User: The site of interest on this target, a helix-turn-helix transcriptional regulator from Conexibacter, holds the chain's only cysteine. What do edits to a 66-residue minibinder teach about binding there?

Target sequence: MRTKRELSSGEWAVLALLCERPAHGYAIAAAMGPEGEIGQIWALGQPLTYRALQVLQRLELVVVAGEKAGVGAPRRTELKATGKARRAVAAWLVEPVQRPRDLRSQLLLKLAFLRRLGSSPAPLLRAQREVLERRLAELVEEQERASETLADVLRWRAISAEAGLRFVDELLAREAGAGQA

Starting binder: SERRRFEVGVQARLVGRAIKRLKALGVSSKIIRRAERIAKRAYKRNDLKRLKKLNAKLRKMLKALQ

Predicted starting complex, target first:
Amino acid sequence: MRTKRELSSGEWAVLALLCERPAHGYAIAAAMGPEGEIGQIWALGQPLTYRALQVLQRLELVVVAGEKAGVGAPRRTELKATGKARRAVAAWLVEPVQRPRDLRSQLLLKLAFLRRLGSSPAPLLRAQREVLERRLAELVEEQERASETLADVLRWRAISAEAGLRFVDELLAREAGAGQA
Amino acid sequence: SERRRFEVGVQARLVGRAIKRLKALGVSSKIIRRAERIAKRAYKRNDLKRLKKLNAKLRKMLKALQ
Repeated sequence: MRTKRELSSGEWAVLALLCERPAHGYAIAAAMGPEGEIGQIWALGQPLTYRALQVLQRLELVVVAGEKAGVGAPRRTELKATGKARRAVAAWLVEPVQRPRDLRSQLLLKLAFLRRLGSSPAPLLRAQREVLERRLAELVEEQERASETLADVLRWRAISAEAGLRFVDELLAREAGAGQA
Repeated sequence: SERRRFEVGVQARLVGRAIKRLKALGVSSKIIRRAERIAKRAYKRNDLKRLKKLNAKLRKMLKALQ
């Protein structure tokens, strides 16, 4: 049985854009570029954006919308997300990020897309806090057993988890205060 | 539309997360089952507005219990 492949942060962002509306490849590439609405959070250059679209098409998450006979390259073809893609992105948007290396990219992307939908990010942020709290507790315990060689690494990782917790708590406080106005 | 079905899916999952949190905080089974019933019906009927209203209500309950 083949193991299911996880999407990269850029592939998730491209897919989420197509879940909002069908689009041509060039419009997706503009949004993902360094000046684009999404690229300012997590940029993909144009070649990588088109590669992401190809991967998403092979996974049957993206298809051609309104195809005609002899339709040209994906850049000029309108693309849309499938029902499978919409379900996958909906699940991804509300699940906390588990891997520390994906936290900066995927948490910020999820927050951005939830806000574009007019949805409160508070449920995601609460779930994310729980994940980070567990990780910090594990790192603290691991530090108590660590050799001198590993001590600095584990301390760095703990500080990083603390920074993530501070960020999440500040955003949760902002969400609570926004309800007062 | 396909956009509304996407948004309904997101809202339904946010409701589910809020319900899970309320269960963990000890909210009565009667309140939980009512919320679940409303969410299931609204999801089946593709009723985005109903799901958003439910999310807002559950968010207020969670805030009151903190």

Model: Every structure and outcome here is a computed prediction, with no laboratory measurement behind it. Each variant is compared with the parent, the best design so far. The starting interface offers little: binder Arg21 lies near target Arg129, a like charge.

User: What does p.Phe6Tyr+p.Lys52Val do? Neither Phe6, in the binder's first helix, nor Lys52, in its third, has a steady target contact.

Model: Predicted affinity is much lower. The variant finds no reliable pose, and the two edits' effects cannot be separated.

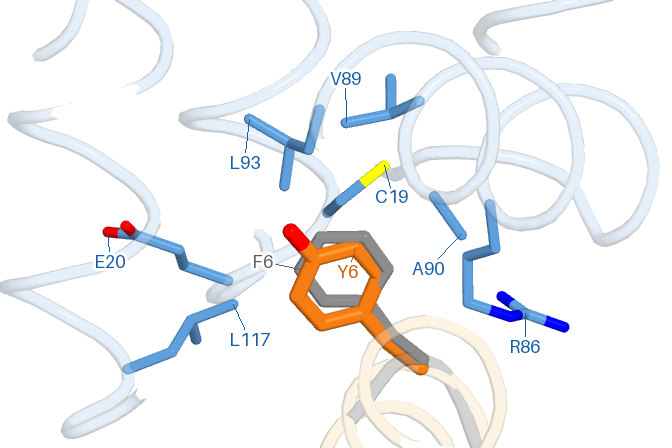
Binder p.Phe6Tyr, laid onto the earlier pose near target Cys19, Arg86 and Leu93, with the old side chain gray, the new one orange and target residues blue. These views use one predicted model apiece and draw its polar contacts as dashes; the text counts only contacts that most of the models share.

User: And p.Gln11Met, at a first-helix glutamine with no lasting contact?

Model: It is predicted to bind far more weakly. Trading the polar amide for a hydrophobic chain leaves the binder's placement uncertain, so no contact explains the loss.

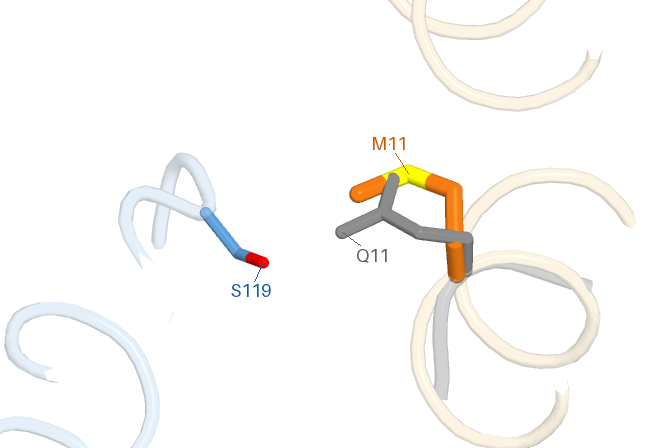
Binder p.Gln11Met, laid onto the earlier pose near target Ser119.

User: Next is p.Phe6Trp+p.Arg13Lys. Both original residues are in the first helix, without stable contacts.

Model: Predicted affinity is about the same, so the parent stays. The binder shifts: Trp6 rests against target Gln143, Arg155 and Ala158, Lys13 forms a salt bridge with target Glu162, and binder Arg3 hydrogen-bonds to the backbone of target Gln143. This different patch apparently offers no advantage.

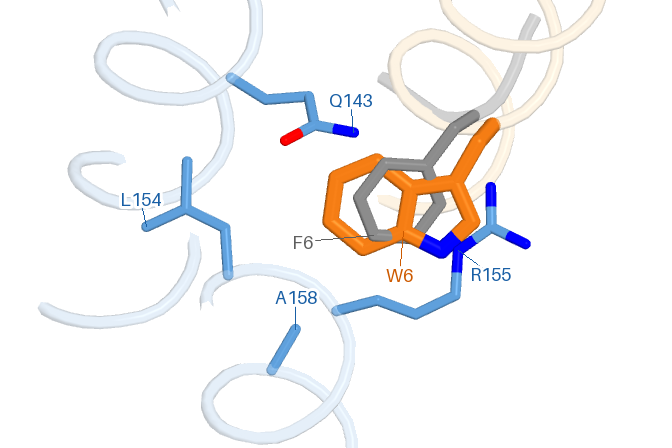
Binder p.Phe6Trp near target Gln143, Arg155 and Ala158, with the old binder laid onto the new pose.

User: What about p.Gln11Met+p.Arg33Lys? Like Gln11, Arg33 in the second helix holds no steady contact.

Model: Again predicted affinity is much lower, with no dependable pose. Met11 does that alone, and the conservative lysine edit does not rescue it.

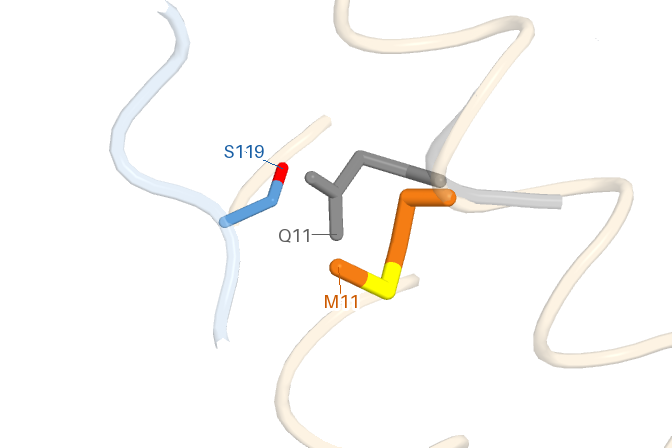
Binder p.Gln11Met near target Ser119.

User: How does p.Arg3Tyr+p.Phe6Leu fare? Neither first-helix residue consistently touches the target.

Model: The pair is predicted to bind much more weakly, and the binder has no clear placement. Losing a charge or losing the ring at position 6 could matter, but neither is isolated.

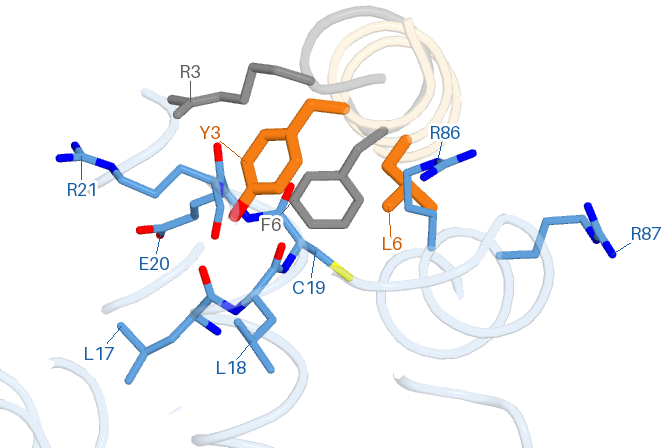
Binder p.Arg3Tyr+p.Phe6Leu, laid onto the earlier pose near target Cys19, Glu20 and Arg86.

User: Suppose Gln11, still without a partner, becomes a polar ring, p.Gln11His?

Model: Predicted affinity is far lower, and the pose is unresolved. Since methionine and histidine both do poorly, glutamine seems preferred, though the contacts do not say why.

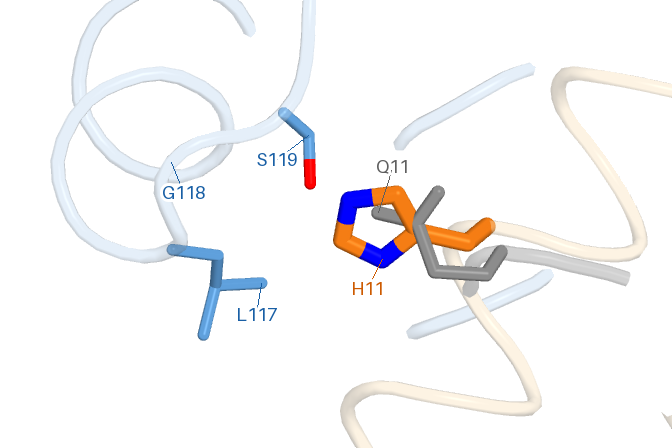
Binder p.Gln11His near target Leu117, Gly118 and Ser119.

User: And p.Leu14Ile, at a first-helix leucine that makes no firm contact?

Model: This variant is predicted to bind far more weakly and has no trustworthy pose. Isoleucine branches close to the backbone and suits helices less well, which might matter in so loosely docked a parent.

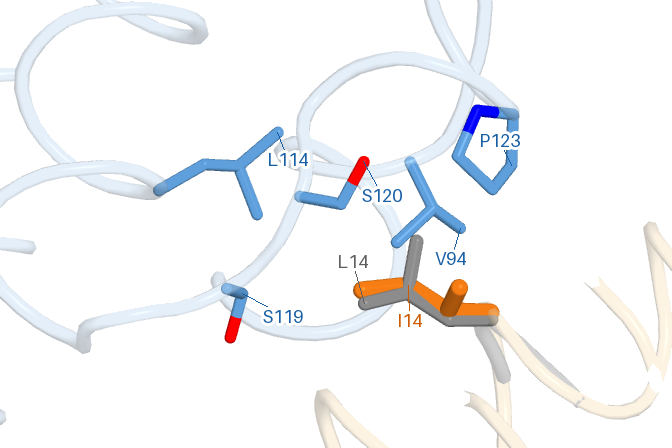
Binder p.Leu14Ile, laid onto the earlier pose near target Val94, Leu114 and Pro123.

User: What happens with p.Gly9Phe? The glycine is in the first helix and has no regular contact.

Model: Predicted affinity is lower. The new ring does lie against target Arg86 and Arg87, so an added contact is no guarantee of a gain. Its bulk may hinder a better fit.

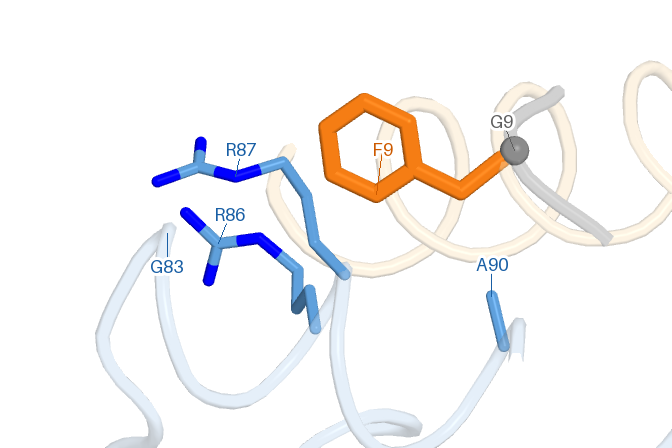
Binder p.Gly9Phe near target Arg86 and Arg87.

User: Does p.Arg59Lys matter? Third-helix Arg59 has no steady partner.

Model: It is predicted to bind more weakly. The pose moves, with Lys59 forming salt bridges to target Glu130 and Glu133, and binder Arg3 hydrogen-bonding to the backbone of target Gln143. Those charges match, so perhaps the shifted arrangement fits less well overall.

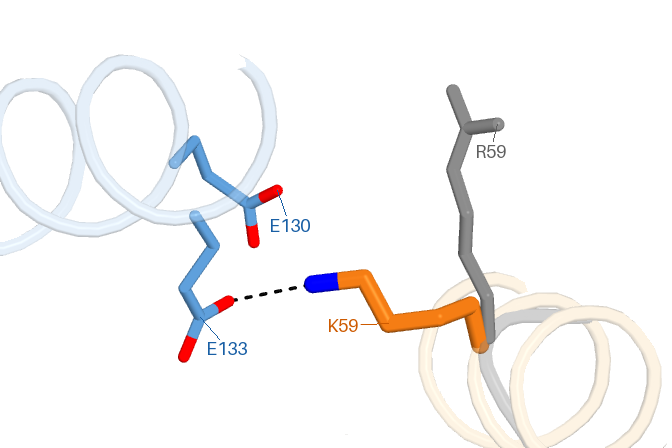
Binder p.Arg59Lys near target Glu130 and Glu133, with the old binder laid onto the new pose.

User: What about p.Phe6Asp, where the phenylalanine still lacks a settled contact?

Model: Predicted affinity is much lower, with no convincing pose. A small, charged side chain plausibly cannot replace a large hydrophobic one here. Of the variants at this position, only the one with tryptophan holds level, and it docks elsewhere.

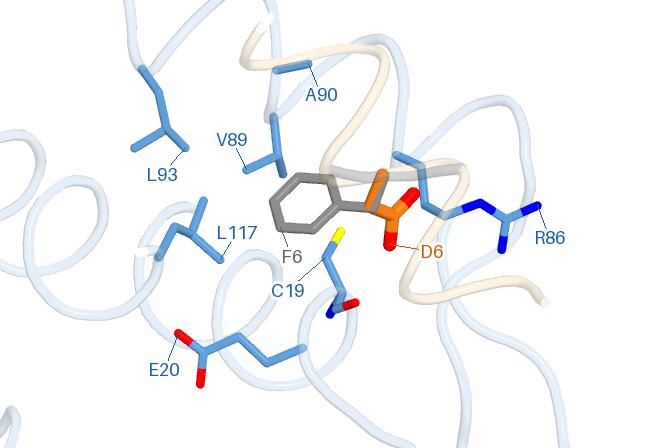
Binder p.Phe6Asp, laid onto the earlier pose near target Cys19, Glu20 and Leu93.

User: And p.Glu2Met, at the start of the first helix, where the glutamate has no persistent contact?

Model: The binder is predicted to bind much more weakly, and its position is uncertain. An acid often stabilizes a helix's amino end, which is one possible reason.

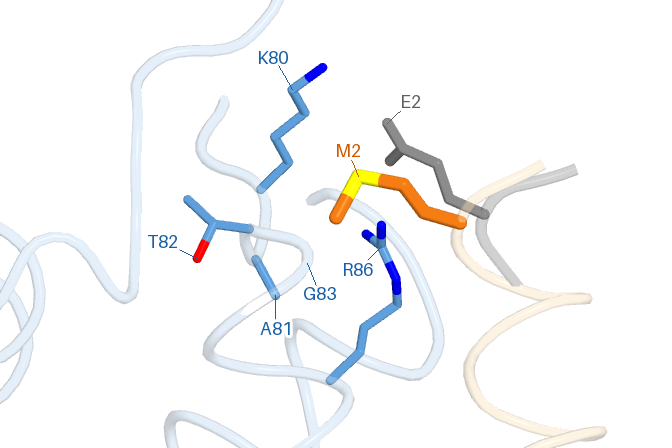
Binder p.Glu2Met, laid onto the earlier pose near target Lys80 and Arg86.

User: What does p.Gly16Glu do? This first-helix glycine has no stable contact.

Model: Predicted affinity is higher, and the variant becomes the parent. Glu16 has no steady target contact either, but binder Arg21 is no longer beside target Arg129. The benefit is probably indirect: glutamate favors a helix more than glycine does, and it offsets some of the binder's positive charge.

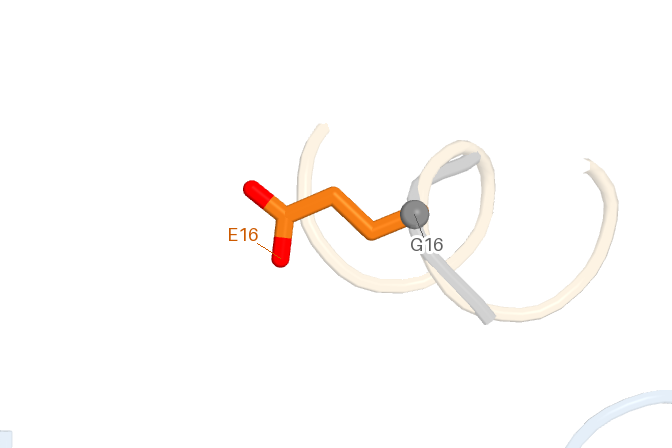
Binder p.Gly16Glu, with no target residue close enough to be drawn.

User: On that parent, how is p.Leu14Ile+p.Lys63Glu? Leu14 now sits against target Val94 and Pro123, while third-helix Lys63 just grazes target Ala176.

Model: Predicted affinity is essentially unchanged, and neither edit is kept. Ile14 touches the same two residues, and Glu63 forms a salt bridge with target Arg126. Either this parent tolerates isoleucine better than the starting design does, or the bridge offsets its cost.

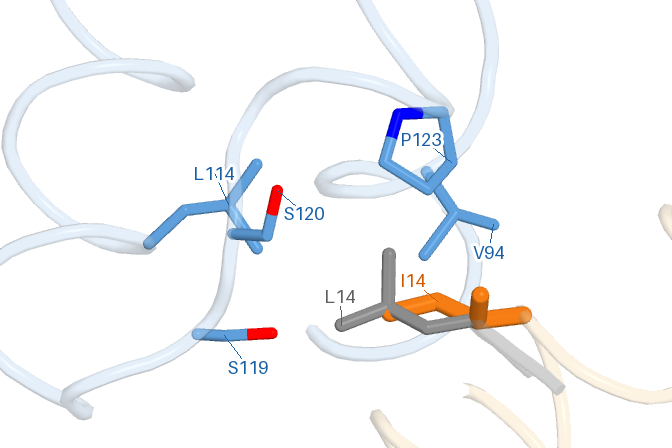
Binder p.Leu14Ile near target Val94, Leu114 and Pro123.

User: And p.Arg5Tyr+p.Leu14Trp? First-helix Arg5 is near the like charge of target Arg86, and Leu14 contacts target Val94 and Pro123.

Model: The variant is predicted to bind about as tightly as the parent, which stays. Tyr5 lies against target Arg86. Trp14 keeps the leucine's partners, adds target Leu114 and Leu124, and hydrogen-bonds to target Ser119.

Elsewhere, binder Glu2 trades its salt bridge to target Lys80 and its packing against Arg86 for contact with Pro22. Binder Arg3 moves its hydrogen bond from the backbone of target Glu20 to that of Arg116, and binder Phe6 gains target Glu20. Gains and losses may cancel.

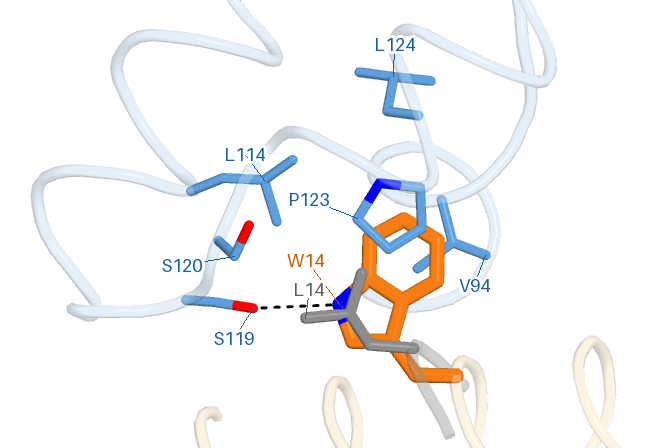
Binder p.Leu14Trp near target Val94, Leu114, Ser119, Pro123 and Leu124.

User: What about p.Arg13Tyr? The arginine lies across target Ala90, Ala91 and Val94.

Model: Here predicted affinity is lower. Tyr13 keeps target Ala91 and Val94, and touches and hydrogen-bonds to Glu95, but gives up Ala90. Binder Glu2 and Arg3 swap partners as in the previous variant, with Arg3 also reaching target Leu117. A long, flexible, positive side chain may suit this spot beside a glutamate better than a rigid ring.

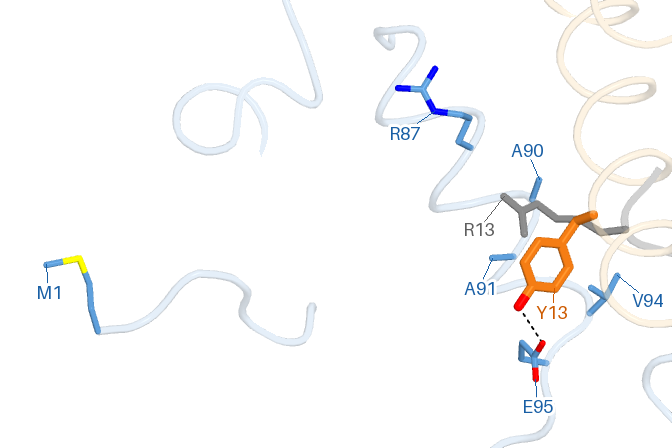
Binder p.Arg13Tyr near target Ala90, Ala91, Val94 and Glu95.

User: How does p.Asn55Tyr+p.Leu58Val fare? Both residues are in the third helix, with no steady contacts.

Model: It is predicted to bind more tightly and becomes the parent. Tyr55 rests on target Pro123 and hydrogen-bonds to target Arg126, while Val58 makes no consistent contact. Aromatic rings pack well against proline, so the tyrosine is a plausible cause, but neither edit is tested alone.

Binder Arg3 again switches to the backbone of target Arg116, and binder Phe6 gains target Glu20. The possible costs are that binder Glu2 loses its packing and salt bridge with target Arg86, and binder Arg59 approaches the like charge of target Arg126.

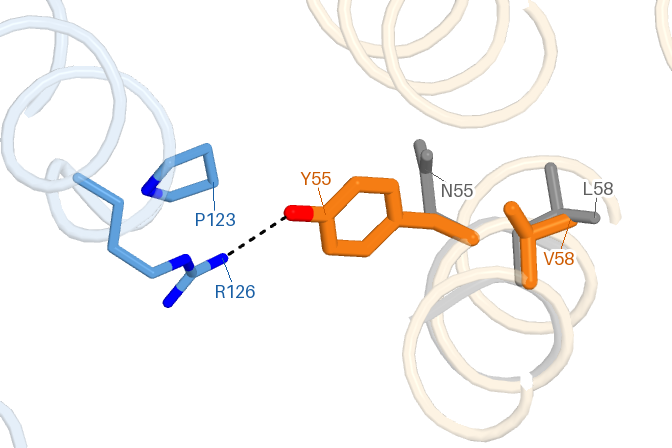
Binder p.Asn55Tyr+p.Leu58Val near target Pro123 and Arg126, with the old binder laid onto the new pose.

User: Which design is best overall?

Model: The one carrying p.Gly16Glu+p.Asn55Tyr+p.Leu58Val. Its predicted affinity is far higher than the starting design's, and its interface is modelled with confidence.

Final binder: SERRRFEVGVQARLVERAIKRLKALGVSSKIIRRAERIAKRAYKRNDLKRLKKLYAKVRKMLKALQ

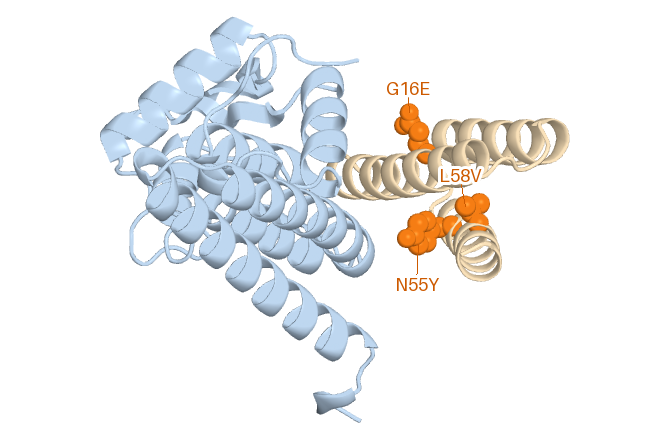
The whole final complex, with the target pale blue, the binder pale orange and side chains that differ from the start as orange spheres.

User: So what does this target want from a binder?

Model: The predictions favor a first helix that lays hydrophobic side chains along the site. Binder Phe6 has the broadest contact, with target Cys19, Glu20, Arg86, Val89, Leu93 and Leu117. Binder Val10 and Arg13 cover target Ala90, with Arg13 also on Ala91. Binder Leu14 covers target Val94 and Pro123, where other hydrophobic residues appear tolerated in paired edits once Glu16 is present.

Around these, they favor positive side chains facing target acids: binder Arg17 pairs with Glu95, and binder Arg21 with Glu130. Binder Glu2 touches target Pro22, and binder Arg3 bonds to the backbone of target Arg116. They also favor glutamate over glycine at binder position 16, and Tyr55, accompanied by Val58, against target Pro123 and Arg126.

The predictions argue against aspartate at binder position 6, aromatic rings at 9 or 13, and lysine at 59, and for keeping Glu2 and Gln11. Most of those edits are tested only on the loosely docked starting design, so their lessons are tentative.